The target is a secreted protein: MKTHLAAAVGSAALTAGALLGAPAAGAQTAAYPTTPFDVTYGASYVRGTLTWYNRSVGVDATLRAVGCRRAWFGAYGASGNQLGAVSTSPKCDTTYKFKVPIPADAPGGAAYVIVCLDDGNANPLKCGRYNRP

The starting binder is an antibody Fv: VH: EVQLQESGPSLVKPSQTLSLTCSVTGDSVTSRNWNWIRKFPGNKLEYMGYISYSGDTYYNPSLESRISITRDTSKNQYYLQLNSVTTEDTATYFCARIGYYTPSAYWGQGTTLTVSS VL: QAVVTQESALTTSPGETVTLTCRSSTGAVTPDHFTNWVQEKPDHLFTGLIGGFGLRIPGVPARFSGSLIGDKAALTITGAQTEDEAIYFCALLDETLLVFGGGTKLTVL

Folding the sequences together gives this model.
Amino acid sequence: MKTHLAAAVGSAALTAGALLGAPAAGAQTAAYPTTPFDVTYGASYVRGTLTWYNRSVGVDATLRAVGCRRAWFGAYGASGNQLGAVSTSPKCDTTYKFKVPIPADAPGGAAYVIVCLDDGNANPLKCGRYNRP
Amino acid sequence: EVQLQESGPSLVKPSQTLSLTCSVTGDSVTSRNWNWIRKFPGNKLEYMGYISYSGDTYYNPSLESRISITRDTSKNQYYLQLNSVTTEDTATYFCARIGYYTPSAYWGQGTTLTVSS
Amino acid sequence: QAVVTQESALTTSPGETVTLTCRSSTGAVTPDHFTNWVQEKPDHLFTGLIGGFGLRIPGVPARFSGSLIGDKAALTITGAQTEDEAIYFCALLDETLLVFGGGTKLTVL
């Protein structure tokens, strides 16, 4: 192994608090912040995670449709201007997993996201607002 | 491009049924939700209800006992029926297509209907 | 059903910025109320201005903008013009149906 333990390794010789925070070279890449979300209307829901990229917001989610339902997502700047939007197609009586980006191509990206569960006819049933952390 | 036009009688007697037609061009009545809205003398607007692209209807609770919205897909028209009218139903009636997620709004020019003896 | 409240009248001058507000009796206005703004000019000419989420409807002048301010929805006209004299209605989505406010008569002198 190099060497010593890894040997030492464990960087373990590191008994000070700083030792605990020392990242490996490849591990110094910062992860983008994430926000969990859950929008529920009766037995239907859309649940998942938002990932806040610089010029988009990633959605990784599950839509549970009791009746016909659609999930809709809008990204907004700090002044309330819409930067972009995306939705699923209508789904009926099913569970649907999906990953989609919400466009947010502006300096600073999205300040917040609106998530809506709708009736499949583009009429919202329930919405939630999620701010960039 | 999308146009809506109301038509029907301008006068109806109390206790009768008000019936109006909205003719749609530039879009299909089966592709969107279609609304009826009325404006009373003064500045008060009332949202009456809509028929969805799939044919389901949703009505203002204050009117639910008297209102019916229907459509004829072959004529590309949708209709308002209001039963048992009174003079308080005197208003200008509008058909409209209003978008929630993609901003759009198309209003007819309105038709004034008077309920009197 | 919610009661939606607007100023009954406002006066501004050409070139000034004016803000119209829209309040719900059920609490703060949120994006899921899908606030719509519509302008009425003489002879029942209704023109949509702002769709839900503060989005301008295509063809509407850039001086019109929609937002949420505090607990209310707001329509801001930046650099009002004399042709902006009209009645302005907001509508909020309450469950599956829109509820209109009482309208604001804007005078531009």

The site combines a patch of strands, including Trp72, Ile114, Cys116 and Cys127, with a loop running from Asp119 to Pro124. Binder residues carry H: or L: for the heavy or light chain and are numbered sequentially, not by an antibody scheme. Target residues have no prefix. Each step applies several swaps to the template, the best design so far. All structures and changes in binding here are computed, not measured.

Step 1 is H:Y50A/H:S52L/L:F53Y. H:Tyr50 hydrogen-bonds to Asn123 and rests against it, H:Ser52 grazes Asn121, and L:Phe53 leans on Ile114. The model expects binding to fall. It cannot place the variant reliably, so any reason is a guess, but alanine offers Asn123 neither a ring nor a hydroxyl.

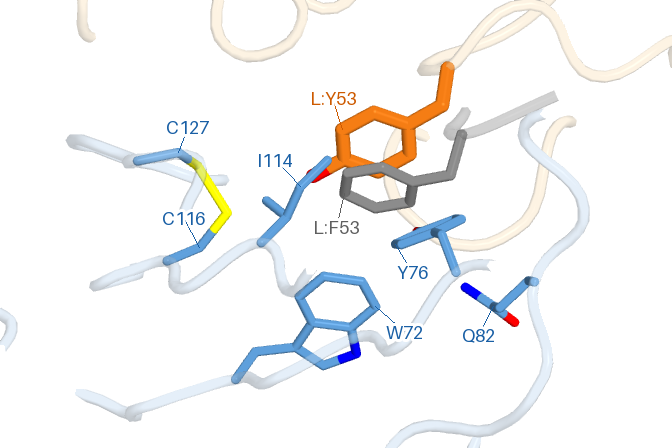
L:F53Y near Trp72, Ile114 and Cys116, with the old side chain gray, the new one orange and target residues blue. In every panel, a dashed line is a polar contact in that particular model; a bond that most other predictions lack is treated as absent in the text.

Step 2, H:Y50N/L:F34Y/L:L93F, pairs another swap of H:Tyr50 with changes to L:Phe34 and L:Leu93. Both of those touch Pro124, and L:Phe34 also meets Cys127. The combination is likely a setback. No dependable pose emerges; perhaps two larger side chains crowd the proline, or asparagine is too short to stand in for tyrosine.

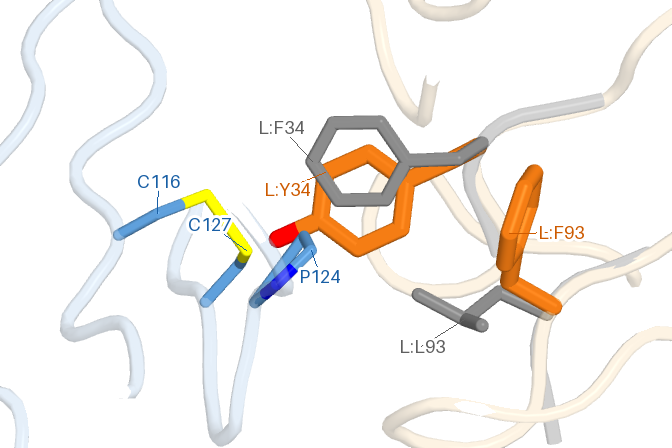
L:F34Y/L:L93F laid onto the template's pose, near Cys116, Pro124 and Cys127.

Step 3, L:L55Q/L:D94Y/L:T96S, changes residues that have no steady contact with the target. Next to the template, this variant is predicted to bind far better, and it becomes the new template. L:Ser96 hydrogen-bonds to Asp119, while L:Gln55 and L:Tyr94 make no lasting contact. Elsewhere, H:Ser52 settles against Asn121, the backbone of H:Tyr101 bonds to Gln82, and L:Asp32 forms a salt bridge with Lys126. The whole Fv may be seating more snugly, though no single swap can take the credit.

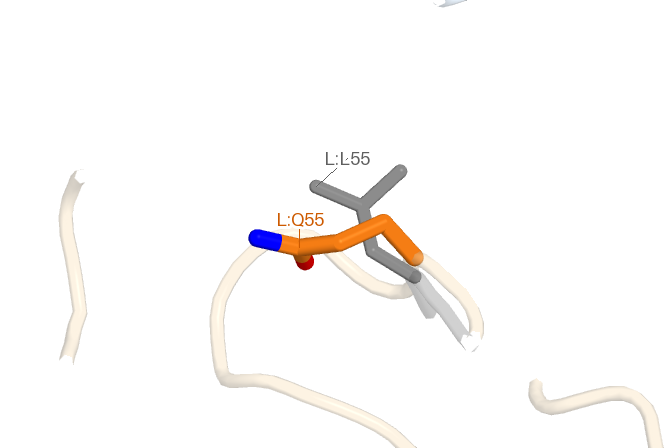
L:L55Q, with the old binder laid onto the new pose and no target residue close enough to draw.

Step 4 is H:S54T/L:F34V/L:F53P. H:Ser54 only brushes Asn121, while L:Phe34 now lies along Pro124 through Cys127 and L:Phe53 covers Trp72, Ile114, Cys116 and Cys127. We'd expect binding to be much weaker than the template's. The pose is uncertain, but losing both rings plausibly leaves the hydrophobic patch poorly covered, and proline may distort CDR-L2.

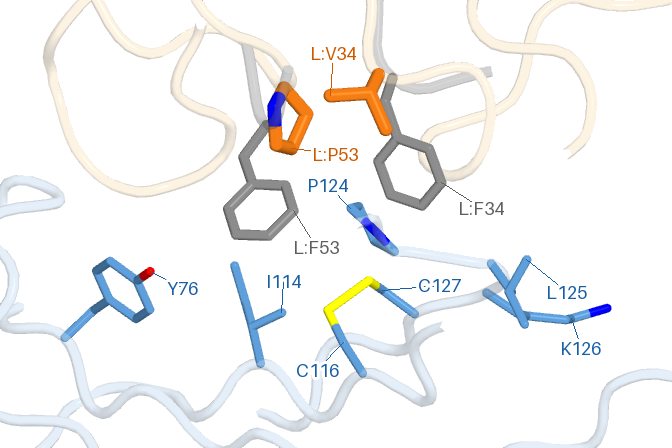
L:F53P/L:F34V laid onto the template's pose, near Ile114, Cys116, Pro124 and Cys127.

Step 5, L:P31I/L:D32S/L:F34L, reworks CDR-L1. L:Pro31 has no steady partner, L:Asp32 holds Lys126 and bonds to the Cys127 backbone, and L:Phe34 spans Pro124 through Cys127. These swaps are expected to strengthen the complex, and they carry forward. L:Ile31 reaches Ile114, Cys127 and Gly128. L:Ser32 gives up the salt bridge but keeps the backbone bond and still touches Lys126, while L:Leu34 retains only Pro124. The new hydrophobic contact may outweigh the losses, since exposed salt bridges often contribute little.

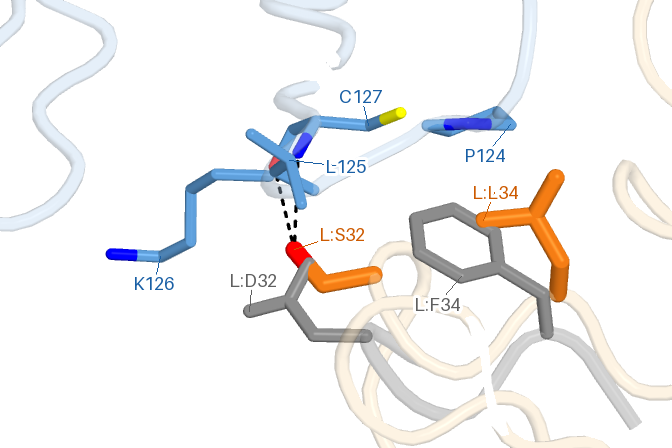
L:F34L/L:D32S beside Pro124, Leu125, Lys126 and Cys127.

Step 6 is H:Y50F/H:D56W/L:F53W. In the current template, H:Tyr50 bonds to Asp119 and lies against Asn123, H:Asp56 bonds to Asn121, and L:Phe53 sits on its hydrophobic patch. The model expects binding to fall sharply. H:Phe50 and H:Trp56 touch the loop without those hydrogen bonds, and L:Trp53 misses Cys127. The pose shifts, bringing L:Ile31 against Arg129 but costing H:Asn33 and H:Ser52 their hold on Asn121. This polar loop seems to need hydrogen-bond partners more than bulk.

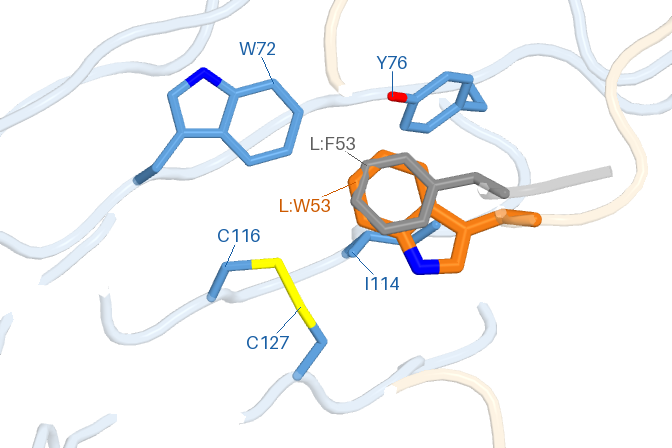
L:F53W among Trp72, Ile114, Cys116 and Cys127.

Step 7, H:Y100V/H:Y101F/L:F53M, takes on CDR-H3 along with L:Phe53. H:Tyr100 rests on Pro124. H:Tyr101 nestles among Trp72, Cys116, Asp118, Ala122 and Pro124, with hydrogen bonds to Asp118 and, through its backbone, Gln82. This set is likely a major setback. The model finds no convincing placement. Phenylalanine lacks the hydroxyl that suits Asp118, but the two lost rings could matter as much.

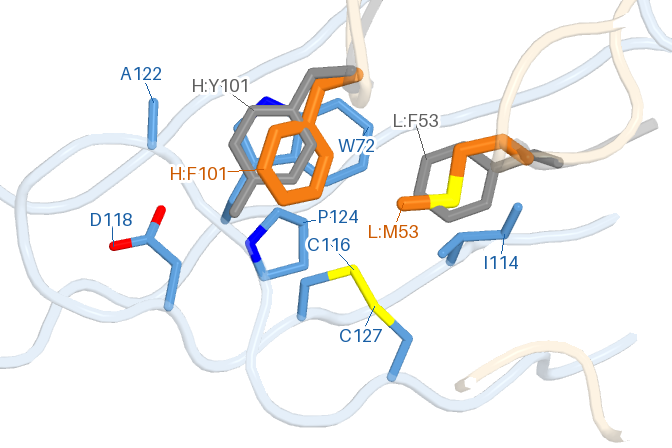
H:Y101F/L:F53M laid onto the template's pose, near Trp72, Cys116, Asp118 and Pro124.

Step 8, H:S52K/H:Y101I/L:E95I, replaces H:Tyr101 together with H:Ser52, which bonds to Asn121, and L:Glu95, which bonds to Tyr41 and lies against it. Next to the template, the variant is predicted to bind far worse. Its pose is unresolved. Neither isoleucine side chain can hydrogen-bond, and lysine may be too long for the serine's spot.

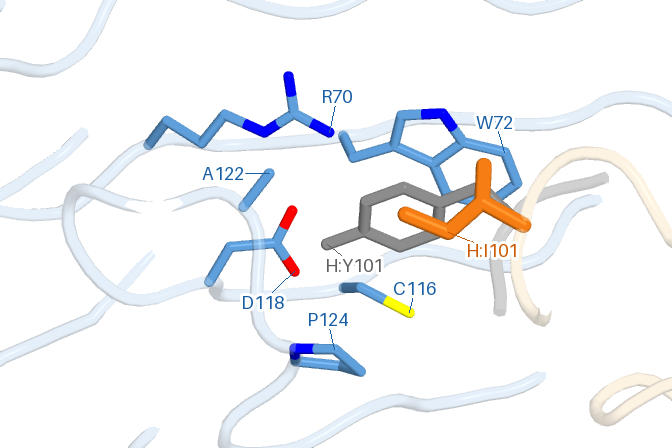
H:Y101I near Trp72, Cys116, Asp118 and Pro124.

Step 9 is H:Y53H/L:I31L/L:F53S/L:S96T. H:Tyr53 bonds to the Gly120 backbone and touches Asn121, L:Ile31 and L:Phe53 share Ile114 and Cys127, and L:Ser96 now bonds to Asn123. We'd expect much weaker binding than the template's. There is no trustworthy pose to inspect, but putting a small, polar serine on the hydrophobic patch is the most drastic change and a reasonable suspect.

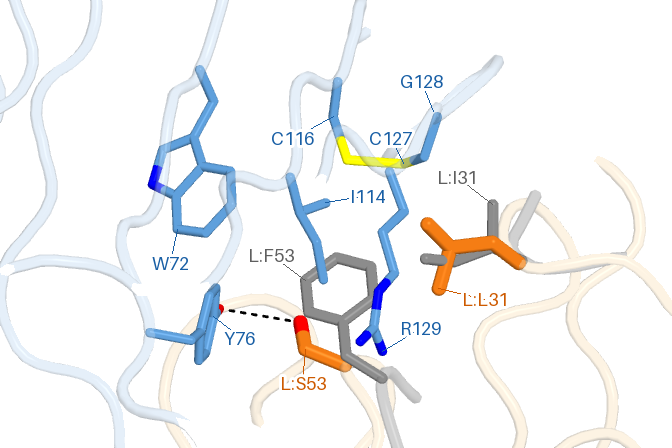
L:I31L/L:F53S near Trp72, Ile114, Cys127 and Gly128.

Step 10, H:N33K/H:Y101L/L:S96Y, changes H:Asn33, which bonds to the Asn121 backbone, along with H:Tyr101 in its niche and L:Ser96 at Asn123. It is expected to weaken the complex. H:Lys33 bonds to Asn123 and L:Tyr96 to Asp119. H:Leu101 keeps Trp72, Pro124 and the backbone bond to Gln82 but loses Cys116, Asp118 and Ala122. H:Tyr50 also lets go of Asp119, and H:Ser52 of Asn121, so the new bonds apparently displace old ones.

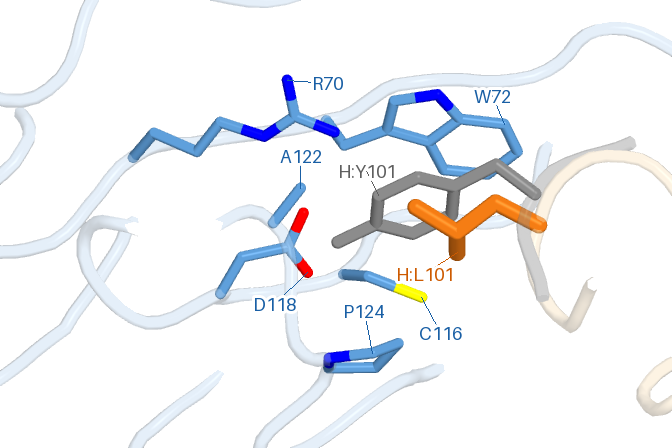
H:Y101L among Trp72, Cys116, Asp118 and Pro124.

Step 11, H:Y50F/H:Y100V/H:Y101E/L:S96G, alters the tyrosines that meet Asp119, Pro124 and Asp118, plus the serine at Asn123. The model expects a steep drop in binding. It settles on no clear pose. Every swap removes a hydroxyl, and glutamate would bring a negative charge close to Asp118, which probably repels it.

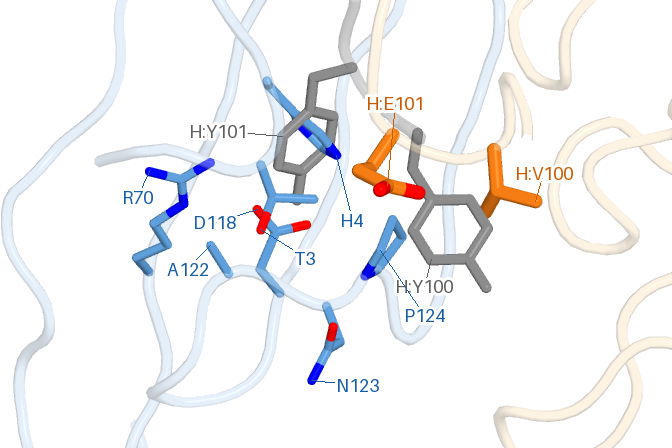
H:Y101E/H:Y100V near Arg70, Asp118 and Pro124.

Step 12 is H:S52Y/H:Y100V/H:Y101I/L:S96Q. The two serines bond to Asn121 and Asn123, and both tyrosines touch Pro124. This is likely a large setback, and again the placement is unreliable. Short, branched side chains probably cannot wrap the proline as the rings do, while the replacements for the serines may crowd the loop.

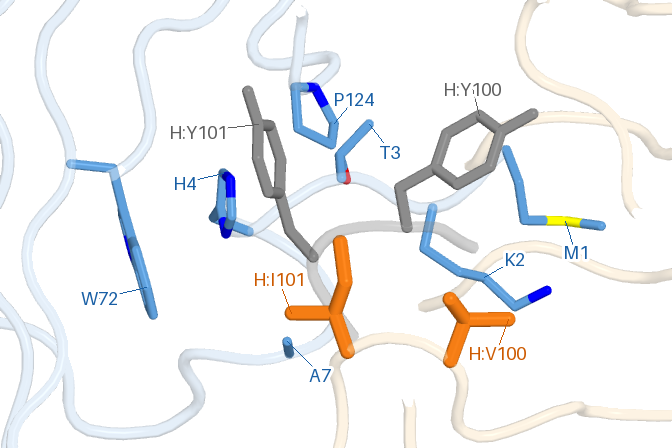
H:Y101I/H:Y100V near His4, Trp72 and Pro124.

Step 13, H:Y50I/L:F53V/L:L93F, revisits H:Tyr50 at Asp119 and Asn123, L:Phe53 on the strands, and L:Leu93 at Pro124. Next to the template, the variant's predicted binding is far worse. H:Ile50 hardly reaches Asn123, and L:Val53 keeps only Ile114. The pose shifts, with L:Phe93 adding Asn123 and H:Asp56 and H:Tyr58 making new contacts with Asn121. Those gains seem too small to pay for the two lost rings.

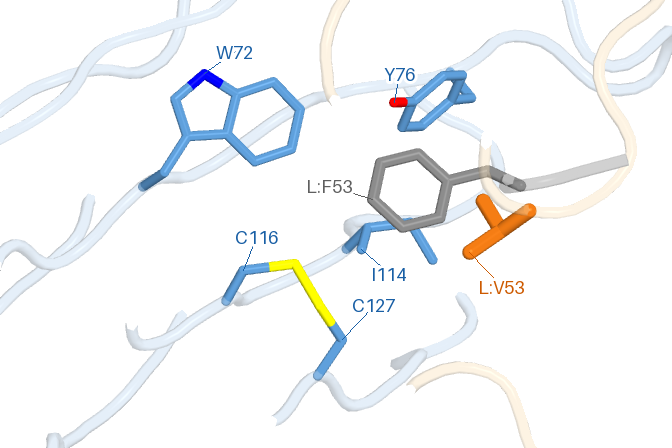
L:F53V near Trp72, Ile114, Cys116 and Cys127.

Step 14, H:Y100H/L:E95D/L:S96T, makes conservative swaps at residues that contact Pro124, Tyr41 and Asn123, respectively. We'd expect binding to be weaker than the template's. H:His100 still meets Pro124 and L:Asp95 still bonds to Tyr41, but L:Thr96 touches Asn123 without bonding. H:Tyr58 gains a bond to Asn121, while H:Asn33, H:Tyr50 and H:Ser52 lose theirs to the loop. Even modest changes can apparently unsettle this network.

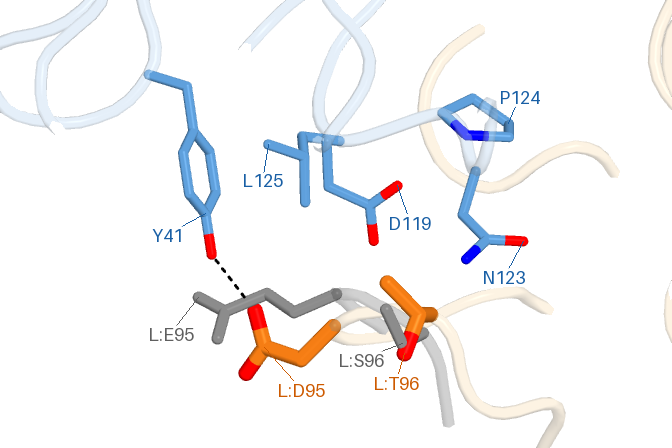
L:S96T/L:E95D beside Tyr41, Asp119 and Asn123.

Step 15 is H:Y53L/H:Y100F/L:Q55Y. H:Tyr53 holds Gly120 and Asn121, and H:Tyr100 sits on Pro124. L:Gln55, in this template, touches Tyr76 and bonds to Tyr112 and the Gly80 backbone. The swaps are expected to weaken the complex greatly. H:Phe100 keeps Pro124 and adds Asn123, but H:Leu53 and L:Tyr55 only skim the target. H:Tyr58 picks up bonds to the loop as H:Asn33, H:Tyr50 and L:Glu95 lose their own hydrogen bonds. Giving up polar anchors on both chains is a likely cause.

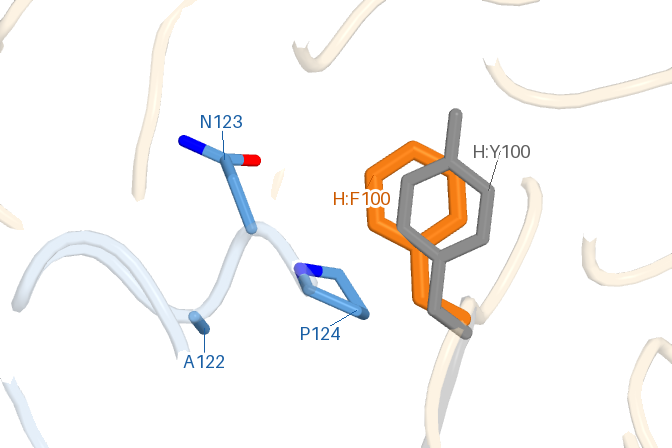
H:Y100F beside Ala122, Asn123 and Pro124.

Step 16, H:Y101L/L:S32L/L:S96P, changes the residues bonded to Asp118, the Cys127 backbone and Asn123, respectively. The model expects binding to fall a long way. It offers no firm pose, but none of the new side chains can hydrogen-bond, and proline may also bend CDR-L3.

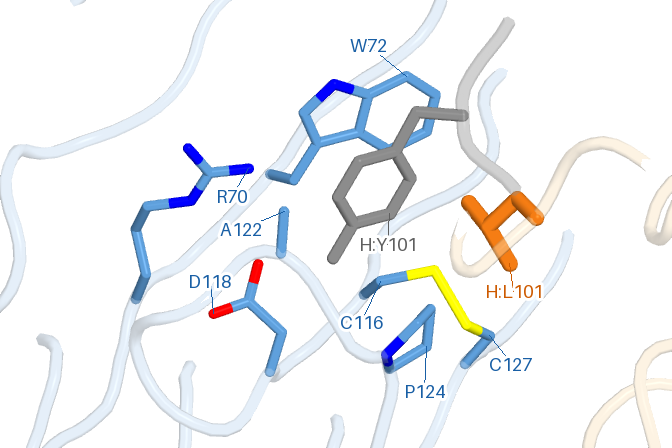
H:Y101L laid onto the template's pose, near Trp72, Cys116, Asp118 and Pro124.

Step 17 is H:Y58K/H:A105Q/L:G54L/L:E95D. Of the old residues, only L:Glu95 has a steady partner, Tyr41. This set is likely an improvement, and it becomes the template. L:Asp95 keeps the hydrogen bond to Tyr41, and the other new residues stay off the target. Elsewhere, H:Asn33 adds a bond to Asn123, H:Asp56 closes in on Asn121, and L:Ile31 reaches Arg129. The effect may be indirect, as the swapped residues' own contacts don't explain it. L:E95D also appears in step 14, so its individual worth is unclear.

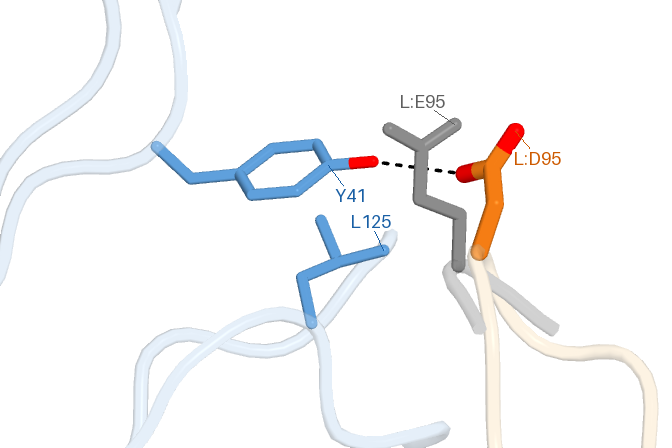
L:E95D near Tyr41 and Leu125.

The best design overall combines steps 3, 5 and 17, and is predicted to bind far better than the start, with a confidently modelled interface: VH: EVQLQESGPSLVKPSQTLSLTCSVTGDSVTSRNWNWIRKFPGNKLEYMGYISYSGDTKYNPSLESRISITRDTSKNQYYLQLNSVTTEDTATYFCARIGYYTPSQYWGQGTTLTVSS VL: QAVVTQESALTTSPGETVTLTCRSSTGAVTISHLTNWVQEKPDHLFTGLIGGFLQRIPGVPARFSGSLIGDKAALTITGAQTEDEAIYFCALLYDSLLVFGGGTKLTVL

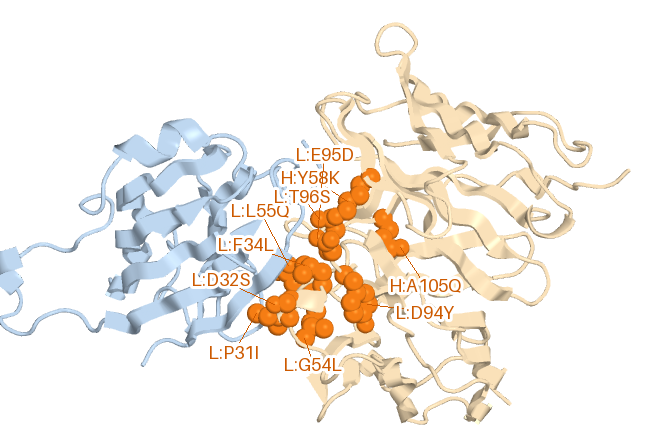
The whole final complex, with the target pale blue, the binder pale orange and side chains that differ from the start as orange spheres.

So what does this target want? No swap is tested alone, so the answer rests on recurring patterns. On the strands, the predictions favor hydrophobic cover: L:Phe53 over Trp72, Ile114, Cys116 and Cys127, with L:Ile31 alongside. They favor H:Tyr101, whose ring fits between Trp72 and Pro124 and which hydrogen-bonds to Asp118. H:Tyr100, L:Leu34 and L:Leu93 complete the nonpolar surround of Pro124.

Along the loop from Asp119 to Asn123, the predictions favor well-placed hydrogen-bond partners: tyrosines at H:50 and H:53, and small polar residues at H:33, H:52, H:54 and L:96. Serine at L:32 suits the Cys127 backbone, and an acidic residue at L:95 suits Tyr41. The salt bridge to Lys126 appears dispensable.

The changes to avoid are replacing H:Tyr50, H:Tyr100, H:Tyr101 or L:Phe53, even with another ring, and putting bulky residues in place of the serines at the loop. Every variant that does so is predicted to bind worse. Each predicted gain leaves those rings alone and includes swaps at positions with no steady target contact, which makes the rim of the interface the most promising place to explore.